The target is a bacterial single-stranded DNA-binding protein, which coats and protects exposed DNA during replication and repair.

Target sequence: MASLNKVMLIGNLGRDPEIRYMPSGDAMANLNIATTDTWKDKGGEKQERTEWHRVVMFGKQAEIAGEYLKKGSQIYIEGRLQTRKWTDKSNVERYTTEIVADRMQMLGGRSGGGSYDPPADRDHDYQSQSTPPAKSNTGFDDMEDDIPF

Starting binder, a helical minibinder of 76 residues: SESMSEIIEKNFKKLEKYFKEKGLDDFAKLLKQYVESGYPAHFFLFVDEEGNFLSDEEIKKNYEILKKAIKEVLNQ

Predicted complex (target, then binder):
């Protein structure tokens, strides 16, 4: 039986990526990406809806995301939907749906320093004010290398 | 040359039993949640039950617990 679970997004980060490393060097990153739709309703009024997406990345893509992306960065991602069931502190079962990304491409975008329109992290200004000095070192993980695997 | 995720998945039932026997029921529960949901199996080491990132220290502790468990299970 054929099936497809595919998500493709172009959007902007609502905050800097969160990134973590295991002692082995394996990395994981969490991104919060906004997409904004605009349309006219039946009365001719412009409407706007912003959807926030939880995106998780593993491995090399996570390292790149943590190193180069910040609040306001525009990215393209591809991935799949995954839903995890968990139990909260009040013993209530909850479901979290995330996008597990397997491909990412940086498209440029606004840095986080100039955002004053939170529902849409995008600005019509194309000029990015990103500066390379914020990224200076790629070896900031504290790996342990005594592993039989 | 196996990845950590592959080792965990291959030994999932043994690891789950090991954690329960050691009184690490929360660890076993979280492992099961992630393996059954189709995430890379080692992802559960990074997060709490809500999916929020743990501190670097907590991740290191979880990693050492898993390393010990894998070592024990592979010697069975």
């Amino acid at each position: 039986m054929a099936s497809l679970n595919k998500v493709m997004l172009i959007g902007n980060l609502g905050r800097d990526p969160e990134i973590r490393y295991m002692p082995s060097g394996d990395a994981m990153a969490n991104l919060n990406i906004a997409t904004t739709d605009t349309w006219k309703d039946k009365g001719g009024e412009k409407q706007e809806r912003t959807e926030w997406h939880r995106v998780v990345m593993f491995g090399k893509q996570a390292e790149i995301a943590g190193e180069y992306l910040k609040k306001g960065s525009q990215i393209y991602i591809e991935g799949r939907l995954q839903t995890r069931k968990w139990t909260d502190k009040s013993n209530v079962e909850r479901y979290t749906t995330e996008i597990v990304a397997d491909r990412m491409q940086m498209l440029g975008g606004r840095s986080g320093g100039g955002s004053y329109d939170p529902p849409a992290d995008r600005d019509h200004d194309y000029q990015s004010q990103s500066t390379p000095p914020a990224k200076s070192n790629t070896g900031f993980d504290d790996m342990e290398d005594d592993i039989p695997f | 040359s196996e990845s950590m995720s592959e080792i965990i998945e291959k030994n999932f039932k043994k690891l789950e039993k090991y954690f329960k026997e050691k009184g690490l029921d929360d660890f076993a529960k979280l492992l099961k949640q992630y393996v059954e949901s189709g995430y890379p199996a080692h992802f559960f080491l990074f997060v709490d039950e809500e999916g929020n990132f743990l501190s670097d220290e907590e991740i290191k502790k979880n990693y050492e617990i898993l390393k010990k468990a894998i070592k024990e299970v592979l010697n069975q």

The site is made mostly of β-strands. It covers target residues Glu18 to Asn30, including a loop at Pro23 and Ser24, along with Val56, Phe58, Gly59, much of Arg80 to Thr87, Glu98 and Val100.

All structures and binding outcomes here are computed, so they are informed guesses and not measurements. Each step mutates the best design so far, called the reference, and is compared with it.

## Step 1

If F43Y were the only difference from the reference, would binding remain the same?

Prediction: Yes, about the same. Binder Phe43, in helix 3, packs against target Met28 and Phe58. Tyrosine preserves that packing and adds a hydrogen bond to target Glu98, which may only repay the cost of taking polar groups out of water. Phe43 stays.

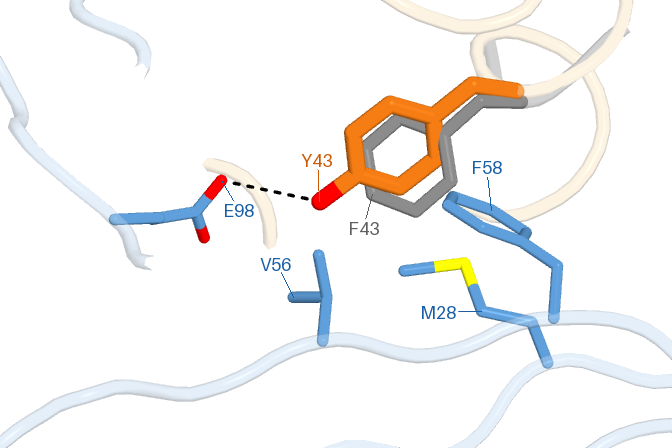
F43Y near target Met28, Val56, Phe58 and Glu98, with the old side chain gray, the new one orange and target residues blue. Only one of the repeated predictions is pictured each time, with dashes for its possible hydrogen bonds; the text follows the consensus of the predictions, so the two can differ.

## Step 2

True or false: F46E/Y63F makes the design a weaker binder of the target.

Prediction: True, it becomes much weaker. In the reference, binder Phe46 (helix 3) lies against target Arg20, Tyr21, Met22, Ala27 and Met28, while Tyr63 (helix 4) covers Met22, Pro23 and Ser24. The mutant cannot be placed reliably on the target. A charge on this largely nonpolar patch is the likelier culprit, but the two mutations are not separated. Neither is kept.

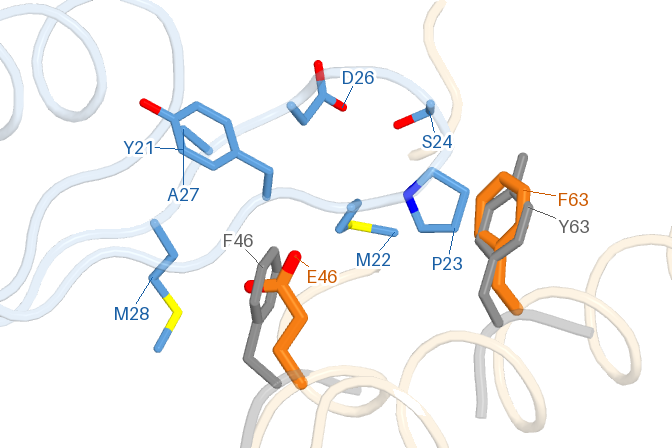
F46E/Y63F beside target Tyr21, Met22, Pro23, Ser24 and Met28.

## Step 3

K22N: keep or toss, binding-wise?

Prediction: Either; binding is essentially unaffected. Binder position 22, in helix 1, has no lasting contact with the target as lysine or asparagine, so its charge seems to matter little. The reference retains Lys22.

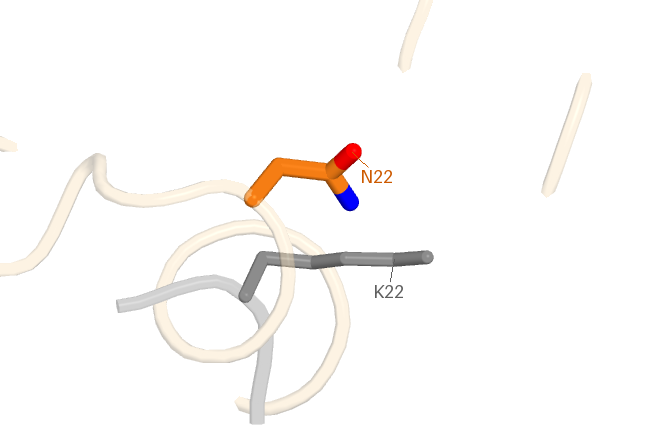
K22N, with no target residue near enough to draw.

## Step 4

Does P40T/D56R hurt binding?

Prediction: Yes, it hurts. Binder loop position 40 has no stable target contact before or after. Asp56, in helix 4, grazes target Arg20, and arginine there loses even that. Binder Tyr39 also leaves target Val100. Repulsion between arginines or a loop loosened without proline could each be responsible. The pair is dropped.

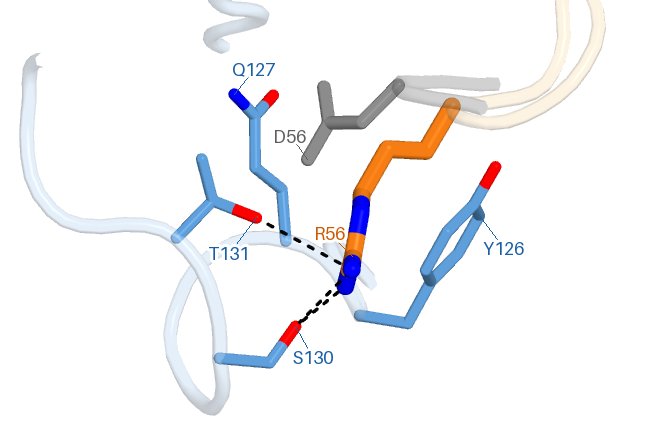
D56R, with the old binder laid onto the new pose, near target Tyr126, Gln127, Ser130 and Thr131.

## Step 5

Does I7S leave the binder's affinity intact?

Prediction: No, affinity drops. Neither residue at this helix 1 position stays in touch with the target, and binder Glu50 even gains a backbone hydrogen bond to target Arg84. The contacts do not explain the loss; perhaps isoleucine supports the binder's own fold. Ile7 stays.

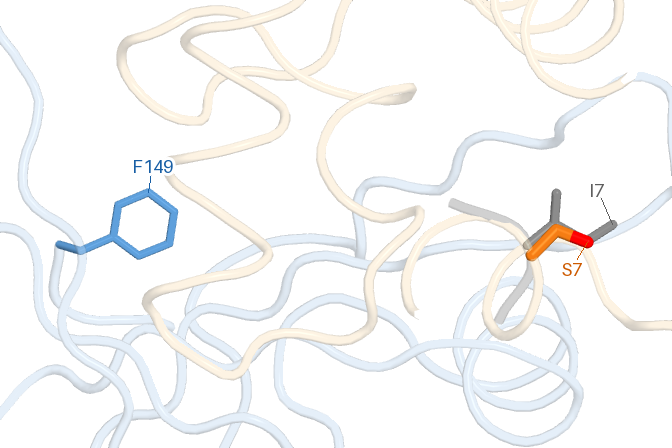
I7S near target Phe149.

## Step 6

What verdict would you give S37D/F53I for binding the target?

Prediction: Unfavourable; binding goes down. Binder Ser37, in helix 2, rests against target Arg84, whereas aspartate only skims Gln82 to Arg84. Binder loop residue Phe53 spreads over target Glu18 to Arg20 and Met28 to Asn30, and the smaller isoleucine misses Ile19 and Ala29. Both positions lose packing, so either could contribute. Neither mutation is retained.

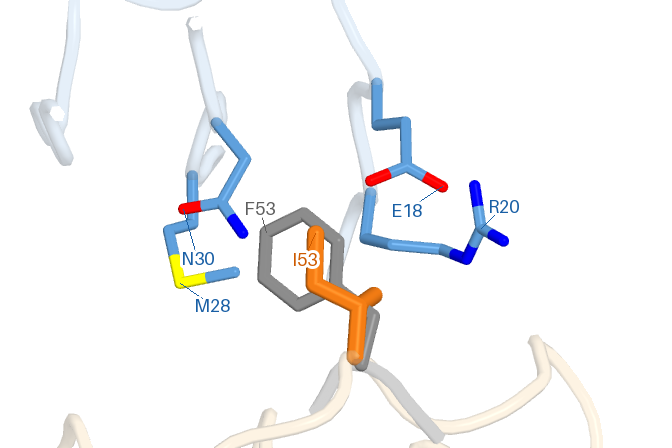
F53I, with the old binder laid onto the new pose, among target Glu18, Arg20, Met28 and Asn30.

## Step 7

With K29Q as the only change from the reference, would binding stay the same?

Prediction: Yes, it would hold about level. Binder Lys29, in helix 2, just brushes target Thr87, and glutamine makes no persistent contact. So marginal a touch appears dispensable. The reference is unchanged.

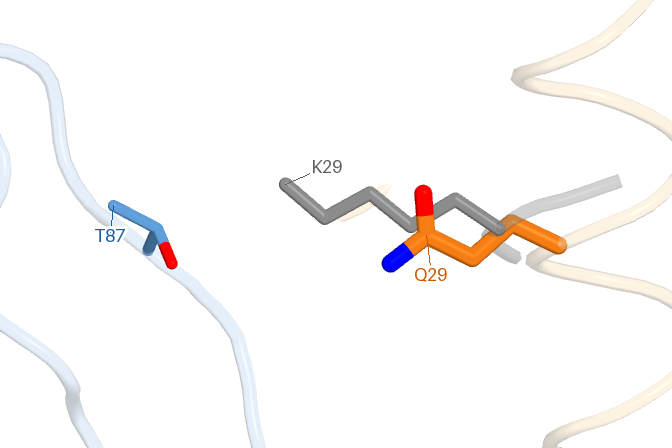
K29Q beside target Thr87.

## Step 8

True or false: M4V weakens binding to the target.

Prediction: False; binding barely shifts. Binder Met4, in helix 1, reaches target Met22, and the shorter valine does not. Helices 3 and 4 also cover Met22, which may make this contact redundant. Met4 remains.

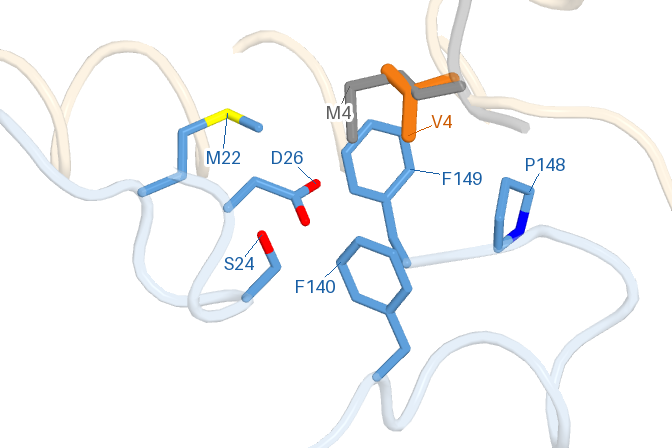
M4V with target Met22, Ser24, Asp26, Phe140, Pro148 and Phe149.

## Step 9

F46P: keep or toss, as far as binding goes?

Prediction: Toss; binding worsens. Of the broad target patch under binder Phe46, proline touches only Met22. Binder Ile59 and Lys60 also lose their packing on target Met22 and Pro23, despite new contacts elsewhere. This mutation isolates position 46 and suggests that the large ring matters, though proline may also distort helix 3.

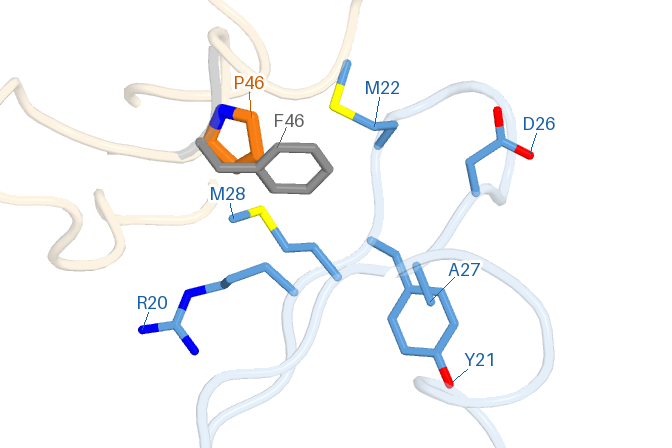
F46P against target Arg20, Tyr21, Met22, Ala27 and Met28.

## Step 10

Does L45V/D56Q hurt binding?

Prediction: No, it helps. Valine at binder position 45, in helix 3, packs against target Met22 as leucine does. Where Asp56 only grazes target Arg20, glutamine lies along it and hydrogen-bonds to the backbone of Tyr21, a role suited to its longer reach and neutral amide.

Binder His42 gains a hydrogen bond to target Asp26 and Phe43 reaches Met22, while Tyr34 and Glu49 lose hydrogen bonds to target Arg84. Neither mutation can be credited alone. Both enter the new reference.

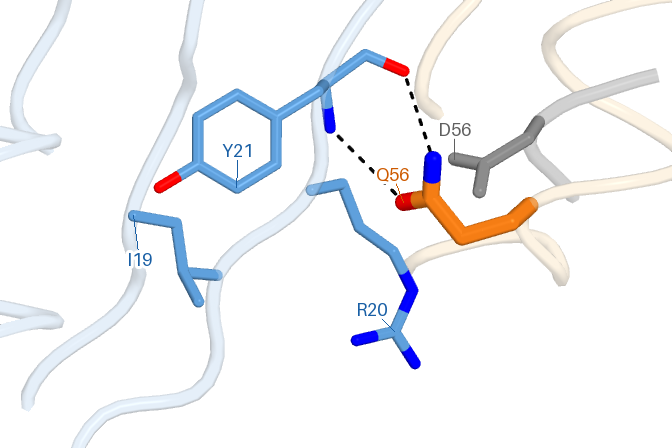
D56Q beside target Ile19, Arg20 and Tyr21.

## Step 11

Does F46V/F53W leave affinity intact?

Prediction: No, affinity drops sharply. Valine at binder position 46 touches only target Met28. Tryptophan at 53 covers most of phenylalanine's footprint but misses target Ile19. The binder shifts, and its His42 loses the bond to target Asp26. Shrinking residue 46 again goes with a loss, although the bulkier tryptophan may share the blame. Both phenylalanines stay.

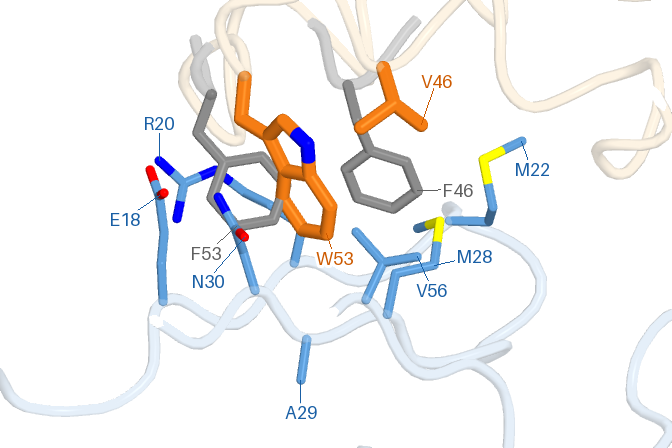
F46V/F53W among target Glu18, Arg20, Met22, Met28, Ala29 and Asn30.

## Step 12

What verdict does G38S/F53D earn for binding?

Prediction: Strongly unfavourable; binding goes far down. Binder loop residue Gly38 hardly meets target Arg80, while serine packs and hydrogen-bonds with Arg80 and Gln82. Aspartate at 53, however, gives up the ring's broad footprint and merely brushes target Arg20 and Arg84. The binder moves, taking its Phe43 off target Met22. Losing the ring is a plausible cause, but serine may contribute. The pair is discarded.

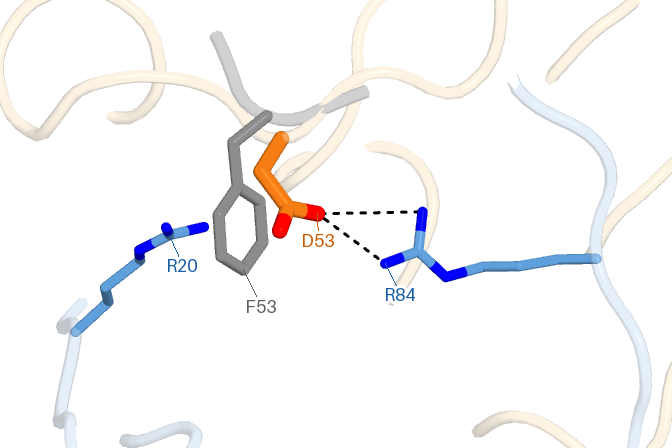
F53D, with the old binder laid onto the new pose, near target Arg20 and Arg84.

## Step 13

If E50R/K67F were all that differed from the reference, would binding remain the same?

Prediction: No, it would decrease greatly. In the current reference, binder loop residue Glu50 packs against target Trp86 and hydrogen-bonds through its backbone to Arg84. Arginine retains only the packing. Position 67, in helix 4, has no regular target contact either way. Reversing a charge near target Arg84 could be costly, as could the new phenylalanine's effect on the fold. Neither goes forward.

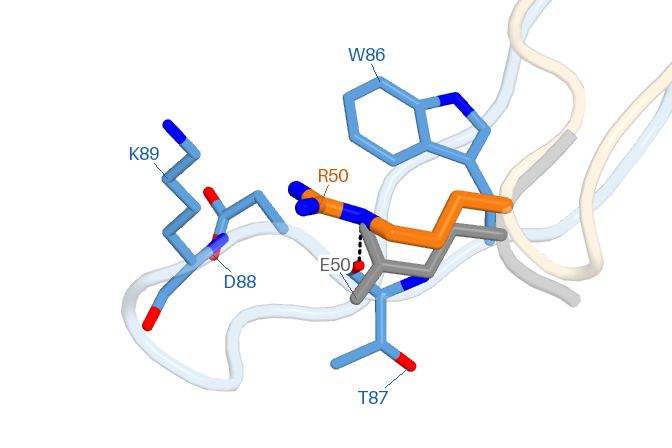
E50R, with the old binder laid onto the new pose, beside target Trp86, Thr87, Asp88 and Lys89.

## Step 14

True or false: Y63K makes the design a weaker binder.

Prediction: True, it becomes weaker. Binder Tyr63 rests on target Met22 and Pro23, whereas lysine makes only glancing contact. The binder shifts, its Val45 leaving target Met22 and its Gln56 coming off Arg20. A flat ring probably suits these nonpolar side chains better than a flexible, charged one. Tyr63 stays.

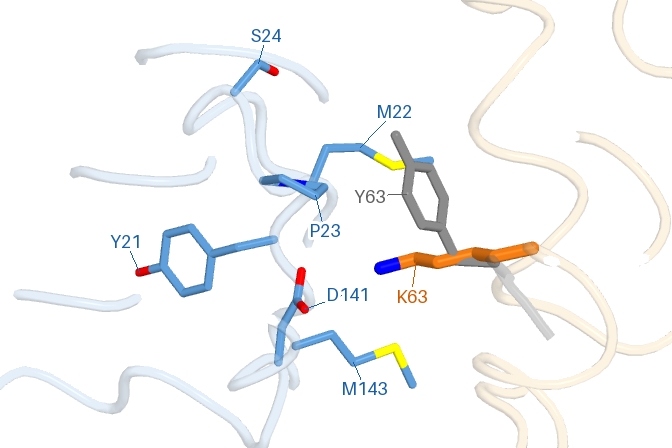
Y63K near target Tyr21, Met22, Pro23 and Ser24.

## Step 15

Q56N: keep or toss, binding-wise?

Prediction: Either; binding is about the same. The shorter asparagine loses the hydrogen bond to target Tyr21 and scarcely reaches Arg20, while binder Ile59 regains target Met22. Glutamine's contacts therefore seem inessential, and may not be what drives the predicted gain in step 10. The reference keeps Gln56.

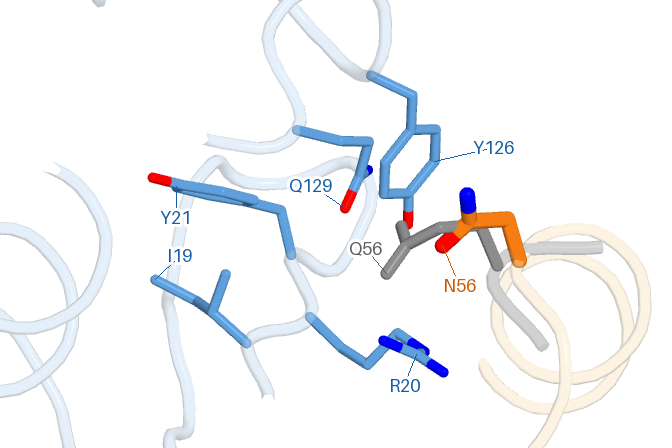
Q56N beside target Ile19, Arg20 and Tyr21.

## Step 16

Does E49L hurt binding?

Prediction: No, it helps. Binder loop residue Glu49 lightly touches target Arg84, Trp86 and Lys89, and leucine just as lightly touches Trp86 and Thr87. Elsewhere, binder Ile59 returns to target Met22 and Gln33 loses a hydrogen bond to the backbone of target Lys85. These contacts do not clearly explain the gain, though a nonpolar side chain may sit more comfortably near Trp86. E49L joins the reference.

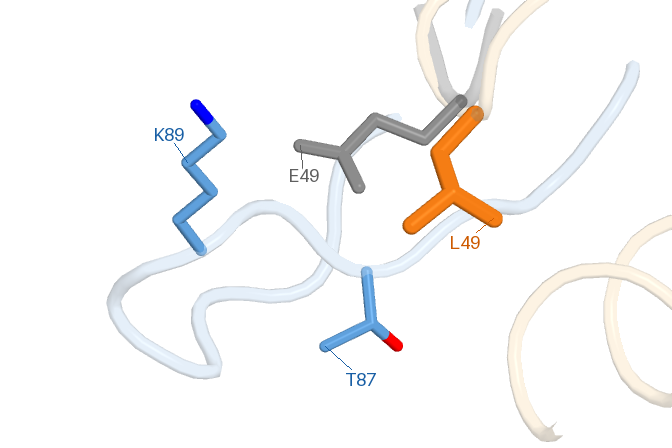
E49L near target Thr87 and Lys89.

## Step 17

Does G38E leave the binder's affinity intact?

Prediction: No, affinity falls steeply. Unlike binder Gly38, glutamate forms a salt bridge with target Arg80, and it adds packing and a backbone hydrogen bond with Gln82. Yet binder Phe43 loses target Met22 and Asp26, as it does with Ser38 in step 12. A side chain here may disturb the loop or the seating of helix 3, outweighing the local gains. Gly38 stays.

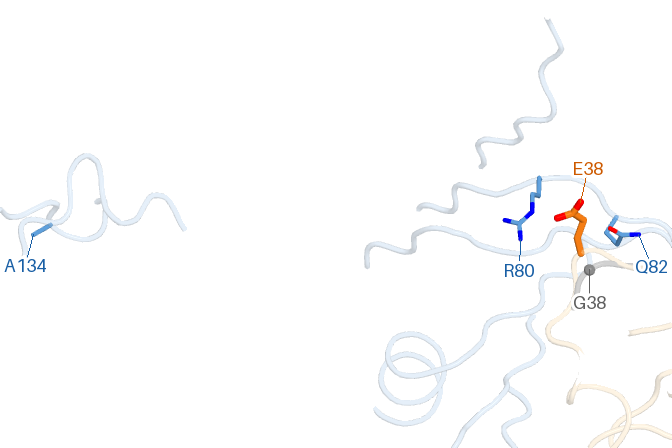
G38E beside target Arg80, Gln82 and Ala134.

## What the target wants

The best design comes from step 16 and carries L45V/E49L/D56Q. It is predicted to bind far better than the starting binder, with a confidently modelled interface.

Final sequence: SESMSEIIEKNFKKLEKYFKEKGLDDFAKLLKQYVESGYPAHFFVFVDLEGNFLSQEEIKKNYEILKKAIKEVLNQ

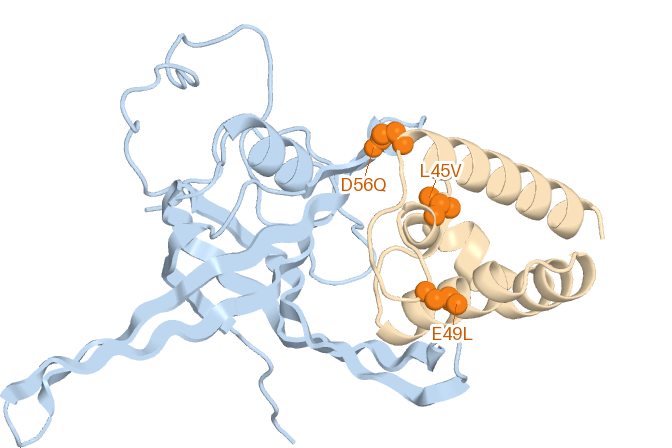
The final complex, with the target pale blue, the binder pale orange and side chains that differ from the start as orange spheres.

The predictions favor aromatic cover over the target stretch from Glu18 to Asn30. Binder Phe46 spans target Arg20 to Met22, Ala27 and Met28, Phe53 lies across the neighbouring strand residues, and Tyr63 caps Met22 and Pro23. The evidence is most direct for positions 46 and 63, since Phe53 is only ever changed alongside another residue. Position 43 accepts phenylalanine or tyrosine against target Met28 and Phe58.

Around these rings, binder His42, Val45 and Ile59 help enclose target Met22, and Tyr39 packs on target Phe58, Gln82, Arg84 and Val100 while hydrogen-bonding to Glu98. The predictions also favor leucine over glutamate at binder position 49, and valine at 45 paired with a neutral amide at 56.

They argue against shrinking or charging the key rings, replacing Gly38, making Ile7 small and polar, or combining E50R with K67F. An added hydrogen bond or salt bridge does not ensure better predicted binding, especially when packing around target Met22 is lost with it.